Researcher: How does a small helical protein grip a surface that mixes greasy side chains, exposed backbone and positively charged arginines? That is the problem posed by this site on a phosphate ABC transporter substrate-binding protein from Pseudomonadota.

The target sequence is: MRTLLTGLCAVAAMALLTARAAEPRRAPQLVVIVHPSSGVDALTPADAVNIFMGRYRRLPSGLAAFPIDIGDRSPEREAFYRRIVRKDLAEIDAYWARLVFSGQTSPPLKVPDDRAAVRLVASNPAAIAYVDRSAVDGSVKVVLDLGAGP

The starting minibinder, 68 residues long, is: SLEELEEAMRAMLKFMFAMMEKMMEEMPKSDDKGQGDEMMDMLAFMVSFYHKFRQDFDKLEDKLEELQ

A model of the two together, with the target as the first chain:
């Protein structure tokens, strides 16, 4: 009886450890960033949608918009499109496949991570990106705070 | 013709964007910073050049639209 109880406790402990190890990464605290000299002080969520979905070719300042995506399947990219248009990445990829096929526009440039996005935005006045808040430094300007959830 | 110039500039923009995408696909992960820093500097330069070229393309498109 005690051997069975000891075994059940060990199995339960291992299940708890595996459940903890399988825990998803915390949800990103997303912000939209621009270059400090872009002439943009703030964006509405609607402006962000229209820029990142390729409907607006320009930032509100008049600069030709250069939107940036983070990876193919990053947590940031998943969270961003879920929050601004309530779509998964397969739907976003299908959307762009149709527009690229027609030859009318290019999708956002995919970069490997938040650090690359911050660096690109810091060096290009027309660039616009979403990143986790923890990646933001003094080289870029936050213009929209999307928070952690929908 | 202006239409032929537009087609050539659009093809160049697509080519430049594809080159930038290929550079990003080949970029080392963030934990290999020394090599990544040099490639990021080149990419930032290419993005700046693409943006200037795109501004000229947008002016051409506006001109063509006016002639309609």
């Amino acid at each position: 009886m005690r051997t069975l109880l000891t075994g059940l406790c060990a199995v339960a402990a291992m299940a708890l450890l595996t459940a903890r190890a399988a825990e998803p990464r915390r949800a990103p605290q997303l912000v939209v960033i621009v270059h400090p000299s872009s002439g943009v002080d703030a964006l509405t969520p609607a402006d962000a949608v229209n820029i990142f979905m390729g409907r607006y070719r320009r930032l509100p300042s008049g600069l030709a918009a250069f939107p940036i995506d983070i990876g193919d399947r990053s947590p940031e990219r998943e969270a961003f499109y879920r929050r601004i248009v309530r779509k998964d990445l397969a739907e976003i990829d299908a959307y762009w496949a149709r527009l690229v096929f027609s030859g009318q526009t290019s999708p956002p440039l995919k970069v490997p991570d938040d650090r690359a996005a911050v660096r690109l935005v810091a060096s290009n006045p027309a660039a616009i990106a979403y990143v986790d808040r923890s990646a933001v430094d003094g080289s870029v300007k936050v213009v929209l705070d999307l928070g952690a959830g929908p | 013709s202006l239409e032929e110039l537009e087609e050539a500039m659009r093809a160049m923009l697509k080519f430049m964007f594809a080159m930038m995408e290929k550079m990003m696909e080949e970029m080392p992960k963030s934990d290999d910073k020394g090599q990544g820093d040099e490639m990021m500097d080149m990419l930032a330069f290419m993005v700046s050049f693409y943006h200037k070229f795109r501004q000229d393309f947008d002016k051409l498109e506006d001109k063509l639209e006016e002639l309609q």

Modeller: All the structures and binding outcomes here are computed, and none is measured. The binder's first helix lays Phe17, Met20 and Met24 against target Phe66 and the stretch from Ser106 to Pro112. Its second helix covers target Phe66 and Leu120, and pairs acidic side chains with target Arg57, Arg58 and Arg119. Each round mutates the reference, meaning the best binder so far.

Researcher: Does Asp37Glu, in the second helix, weaken binding?

Modeller: No, predicted binding looks unaffected, so the reference stays. Either acid forms a salt bridge and a backbone hydrogen bond with target Arg119, suggesting that this flexible partner accommodates the extra length.

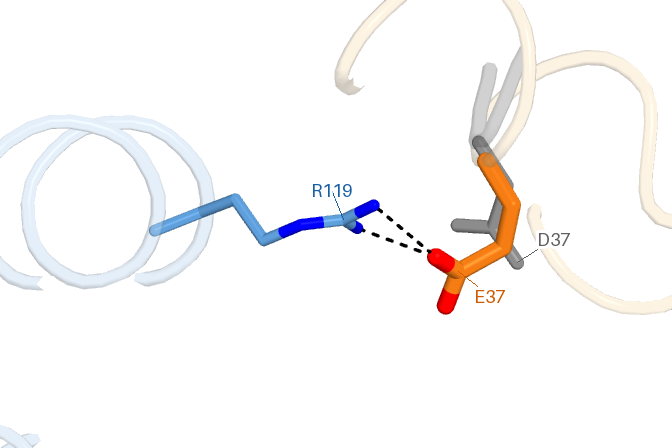
Asp37Glu beside target Arg119, with the old side chain gray, the new one orange and the target's residues blue. Dashes in these pictures mark polar contacts in a single prediction; the text goes by what most predictions agree on, which may be fewer bonds.

Researcher: Would a variant with Asp37Tyr, Asp41Ala and Arg54Gln outcompete the reference?

Modeller: No, it is predicted to lose. In the reference, both aspartates pair with target Arg119, while binder Arg54 hydrogen-bonds to the backbone of target Arg57 and Ala65. The variant cannot be placed reliably. Removing both acids may be costly, but no mutation can be singled out.

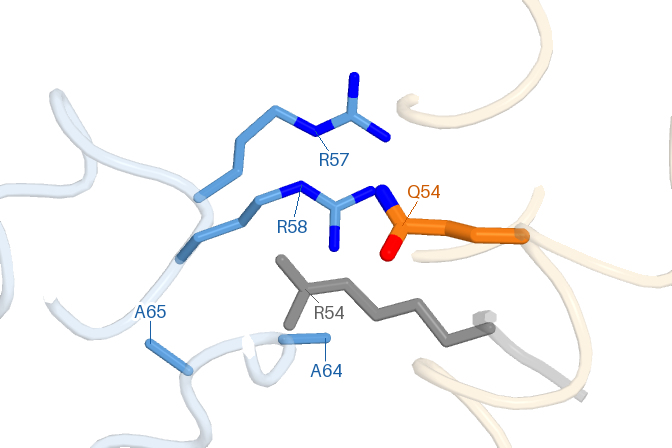
Arg54Gln near target Arg57, Arg58, Ala64 and Ala65, with the variant laid onto the reference pose.

Researcher: Is Asp41Gln alone bad news for binding?

Modeller: No, the prediction is neutral, and Asp41 stays. Glutamine cannot keep the salt bridge to target Arg119, so that bridge may be dispensable, though the variant's placement is uncertain.

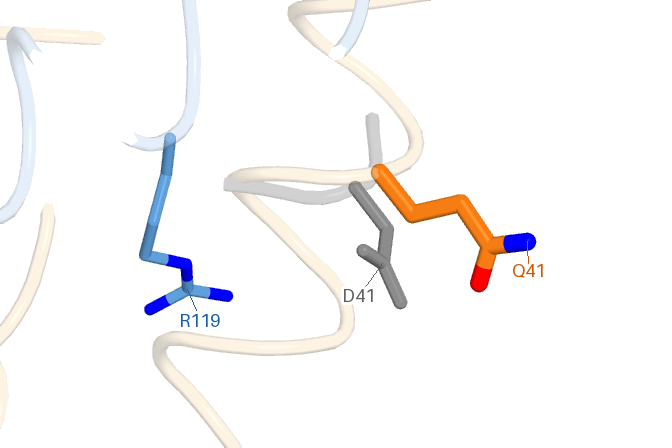
Asp41Gln beside target Arg119.

Researcher: Does Phe17Met, in the first helix, weaken the interaction?

Modeller: No, the modelled interaction is essentially unchanged, and so is the reference. Phenylalanine rests against target Ser106, Pro107 and Leu109. Methionine gives up Pro107 and reaches target Phe66, apparently an even trade.

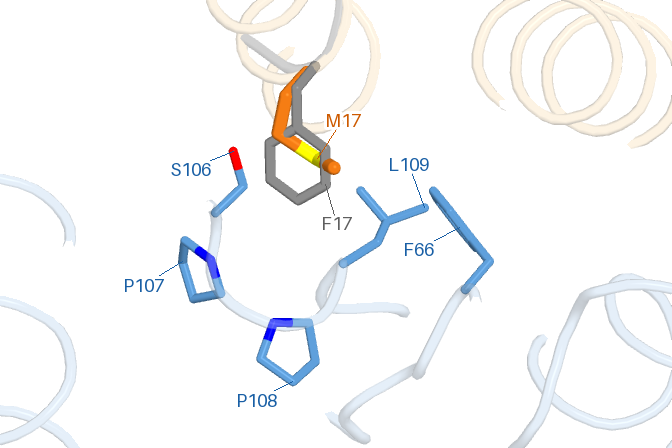
Phe17Met among target Phe66, Ser106, Pro107 and Leu109.

Researcher: Do Phe17His and Ala44Ile together weaken binding?

Modeller: No, they strengthen predicted binding, and both enter the reference. Binder His17 leaves target Leu109 but stays against Ser106 and Pro107, adding a hydrogen bond to the Pro107 backbone that a phenyl ring cannot make. In the second helix, Ile44 settles against target Ser123, which alanine only grazed. Either gain might offset the lost links from binder Ser48 to target Asn124 and binder Asp58 to target Arg58.

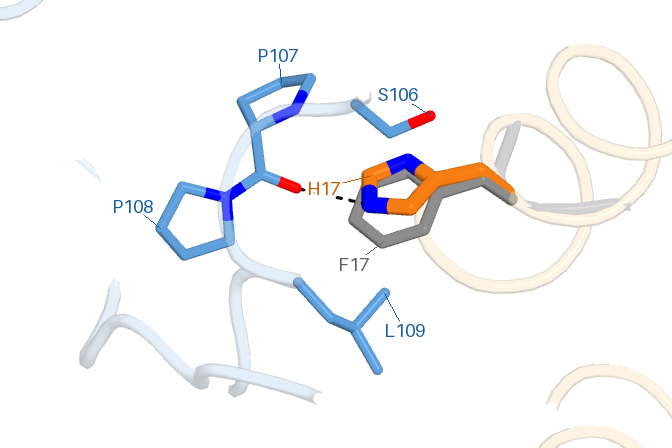
Phe17His beside target Ser106 through Leu109, with the old binder laid onto the new pose.

Researcher: Would Arg10Val with Asp62Pro outcompete this reference?

Modeller: No, it is expected to lose, and its binding geometry is unresolved. Binder Arg10 only brushes target Gly103 and Gln104, whereas binder Asp62 pairs with target Arg58. Proline removes that charge and could distort the second helix, though its effect is not isolated.

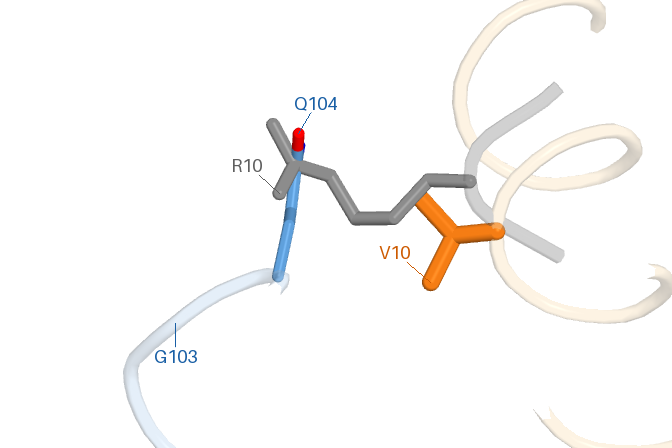
Arg10Val near target Gly103 and Gln104.

Researcher: Are Arg10Leu, His17Arg and Arg54Ser bad news for binding?

Modeller: Yes, predicted binding suffers. The variant replaces the histidine bonded to the backbone of target Pro107 and the arginine bonded to that of target Arg57 and Ala65. Without a dependable structure, the cause stays open.

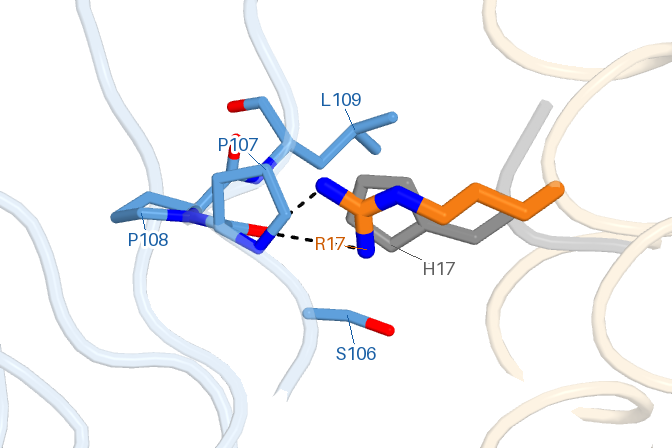
His17Arg beside target Ser106 through Leu109.

Researcher: Does Val47Leu, in the second helix, weaken the interaction?

Modeller: No, the modelled interaction tightens, and Leu47 is carried forward. Valine meets target Phe66, Leu120 and Asn124, and leucine keeps Phe66 and Asn124. Binder His51 gains target Asn124, while binder Met24 loses target Pro112. These contacts hardly explain the gain, but leucine's longer reach and greater liking for helices might.

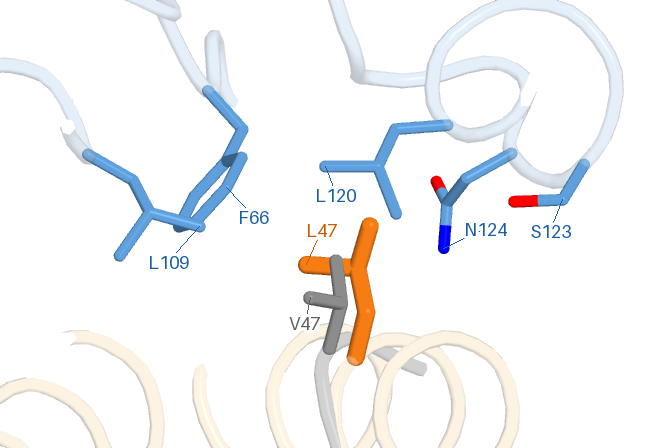
Val47Leu among target Phe66, Leu109, Leu120, Ser123 and Asn124.

Researcher: Do Asp31Ser and Leu47Ile weaken binding?

Modeller: Yes, predicted binding falls sharply, with no trustworthy arrangement of the complex. Binder Asp31 lies in a loop without lasting target contact, so suspicion falls on position 47. Isoleucine branches next to the backbone and may fit poorly by target Phe66 and Asn124, although the loop mutation could contribute.

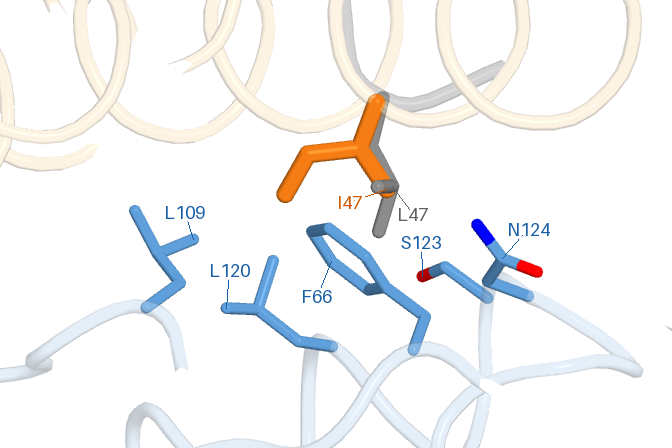
Leu47Ile among target Phe66, Leu109, Leu120, Ser123 and Asn124.

Researcher: Would the Met27Tyr variant outcompete the reference?

Modeller: Yes, it is predicted to, and it becomes the reference. Both side chains reach from the first helix to target Pro112. Aromatic rings often stack well against proline, so tyrosine may make more of the same contact.

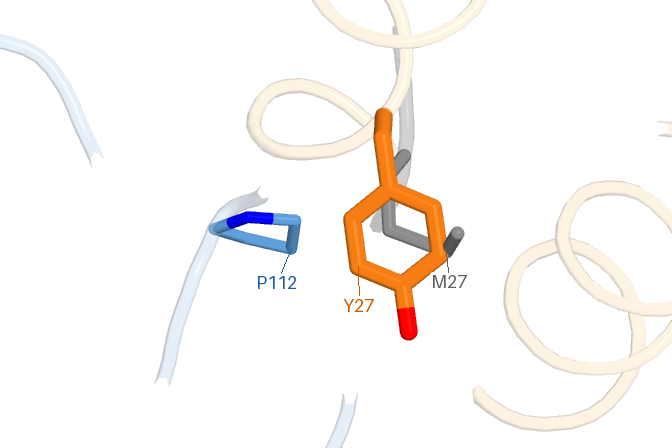
Met27Tyr beside target Pro112.

Researcher: Is Leu47Met bad news for binding?

Modeller: Yes, computed binding suffers. Leucine now touches target Phe66, Leu120 and Asn124, and methionine does too, but a contact that binder His17 has acquired with Phe66 disappears. The more flexible, unbranched chain may fill this space less snugly.

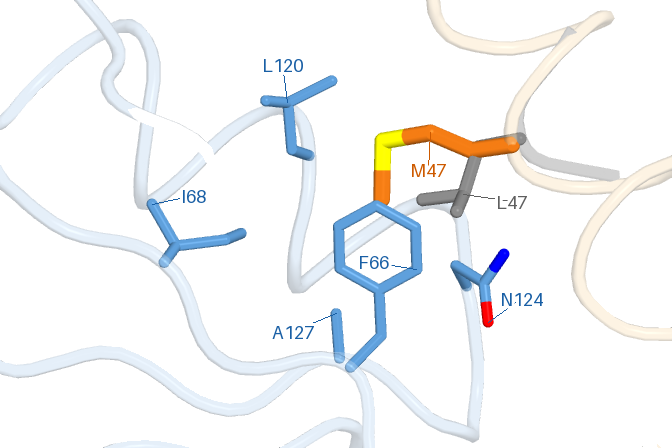
Leu47Met among target Phe66, Ile68, Leu120, Asn124 and Ala127.

Researcher: Do Asp37Glu and Asp58Val weaken the interaction?

Modeller: No, it is predicted to be essentially unaffected, and neither is kept. Glu37 preserves the bridge to target Arg119. Further along the second helix, Val58 swaps salt bridges with target Arg57 and Arg58 for packing against Arg58 and Ala64. Binder Gln55 gains a hydrogen bond to target backbone as binder Arg54 loses one, so the changes may cancel.

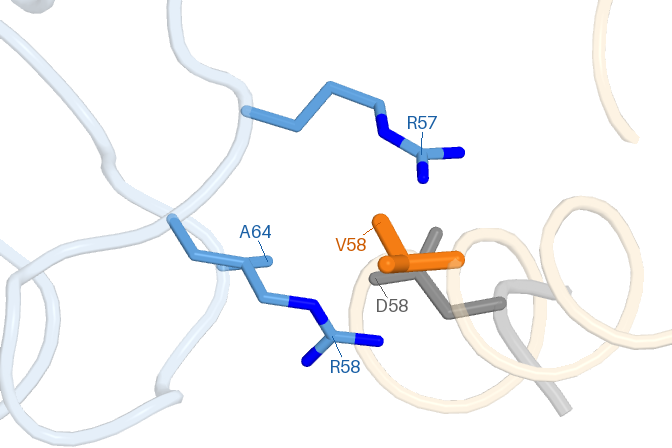
Asp58Val beside target Arg57, Arg58 and Ala64.

Researcher: Does Leu47Ile with Glu61Ala weaken binding?

Modeller: Yes, by a large predicted margin, and the binder shifts. Ile47 keeps target Phe66 but loses Leu120 and Asn124, while Ala61 gives up a salt bridge to target Arg57. Binder Asp41 also parts from target Arg119. New hydrogen bonds from the first helix to target backbone apparently cannot compensate. Isoleucine is again a suspect, though again not alone.

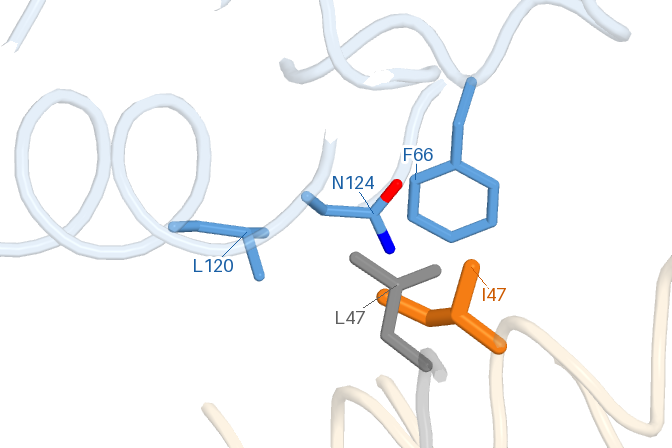
Leu47Ile beside target Phe66, Leu120 and Asn124.

Researcher: Would the Ile44Trp variant outcompete the reference?

Modeller: No, it is expected to lose heavily. Tryptophan still meets target Ser123, but the binder moves, separating its Asp41 from target Arg119 and its Met24 from target Leu109 while forming other contacts. The bulky ring probably forces a less favorable seating.

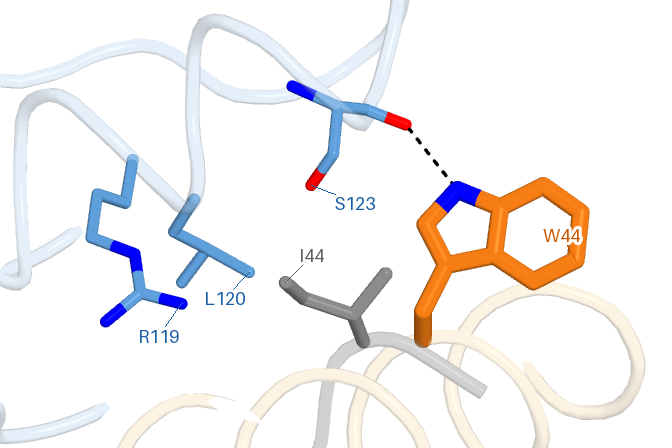
Ile44Trp beside target Arg119, Leu120 and Ser123.

Researcher: Is Arg54Lys bad news for binding?

Modeller: Yes, predicted binding suffers badly. Lysine keeps the charge but loses arginine's hydrogen bonds to the backbone of target Arg57 and Ala65, and only skims Ala64. Bridges from binder Asp58 to target Arg58 and binder Glu61 to target Arg57 also go. A positive charge near these arginines may be a liability unless hydrogen bonds pay for it.

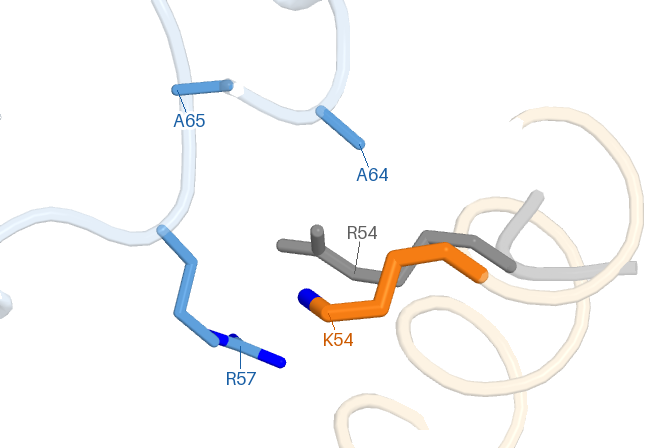
Arg54Lys near target Arg57, Ala64 and Ala65.

Researcher: Do Asp37Arg, Leu43Phe and Leu47Ile weaken the interaction?

Modeller: Yes, the computed interaction is far weaker, and no reliable structure emerges. Asp37Arg turns a partner of target Arg119 into a like charge, Leu43Phe adds bulk where leucine meets target Leu109 and Leu120, and Leu47Ile reshapes the side chain facing target Phe66. Any of them could hurt.

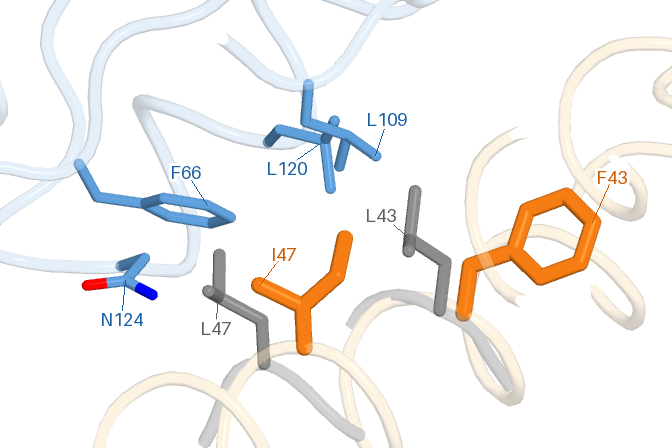
Leu47Ile and Leu43Phe among target Phe66, Leu109, Leu120 and Asn124.

Researcher: Do Glu21Gln, Pro28Gly and Arg54Asn weaken binding?

Modeller: No, they strengthen predicted binding, and all are kept. In the first helix, Gln21 retains glutamate's contact with target Leu109 and adds packing and a hydrogen bond to the backbone at Lys110. Gly28 just grazes target Pro112, whereas proline had no steady contact. Asn54 surrenders arginine's hydrogen bonds but, unlike lysine, also removes the positive charge near target Arg57. That relief and the new bond may both help, but the credit cannot be divided.

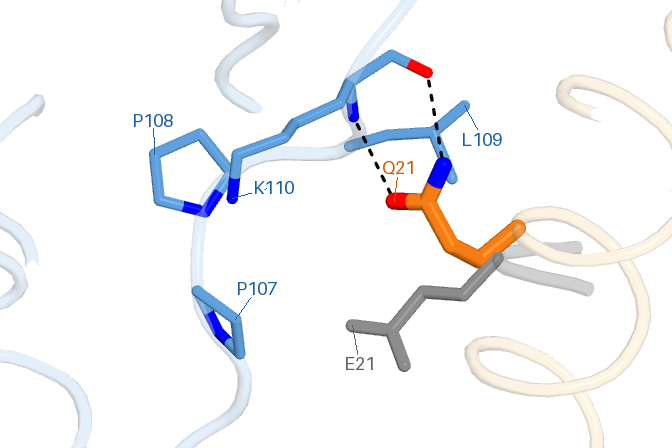
Glu21Gln beside target Pro107 through Lys110.

Researcher: Which design comes out best overall?

Modeller: The one carrying Phe17His, Glu21Gln, Met27Tyr, Pro28Gly, Ala44Ile, Val47Leu and Arg54Asn. It is predicted to bind far better than the start, with a confidently modelled interface.

Its sequence is: SLEELEEAMRAMLKFMHAMMQKMMEEYGKSDDKGQGDEMMDMLIFMLSFYHKFNQDFDKLEDKLEELQ

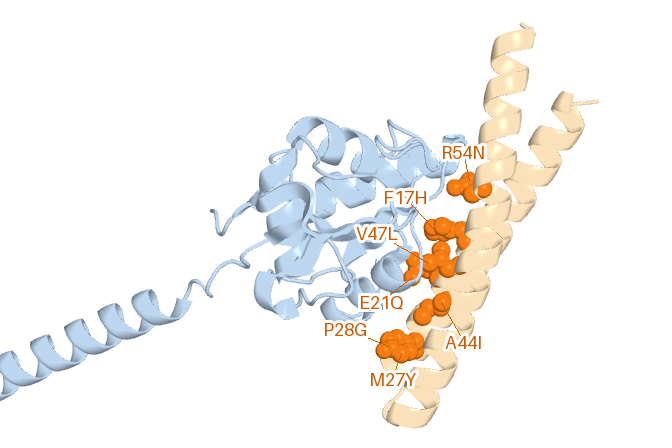
The final complex, with the target pale blue, the binder pale orange and side chains that differ from the start as orange spheres.

Researcher: So what does this target want from a binder?

Modeller: The predictions favor a closely fitted hydrophobic center, with binder Met20, Met24, Met40, Leu47 and Tyr50 covering the patch around target Phe66 and Leu120. Leucine beats valine and methionine at binder position 47, and tyrosine beats methionine at 27, against target Pro112.

Around that center, they favor polar side chains that bond to exposed target backbone, as binder His17 and Gln21 do, and a medium-sized hydrophobic residue at 44, though each of these arrives alongside other mutations. Acids meet the charged edges: binder Asp37 and Asp41 face target Arg119, and binder Asp58, Asp62 and Glu65 pair with the target's Arg57 and Arg58 patch. Some of those acids appear individually replaceable.

The predictions argue against tryptophan at binder position 44 and lysine at 54, where neutral asparagine is accommodated. With less certainty, since the evidence comes from combined mutations, they also argue against removing both acids facing target Arg119, and against isoleucine at binder position 47, which appears only in variants that fare far worse.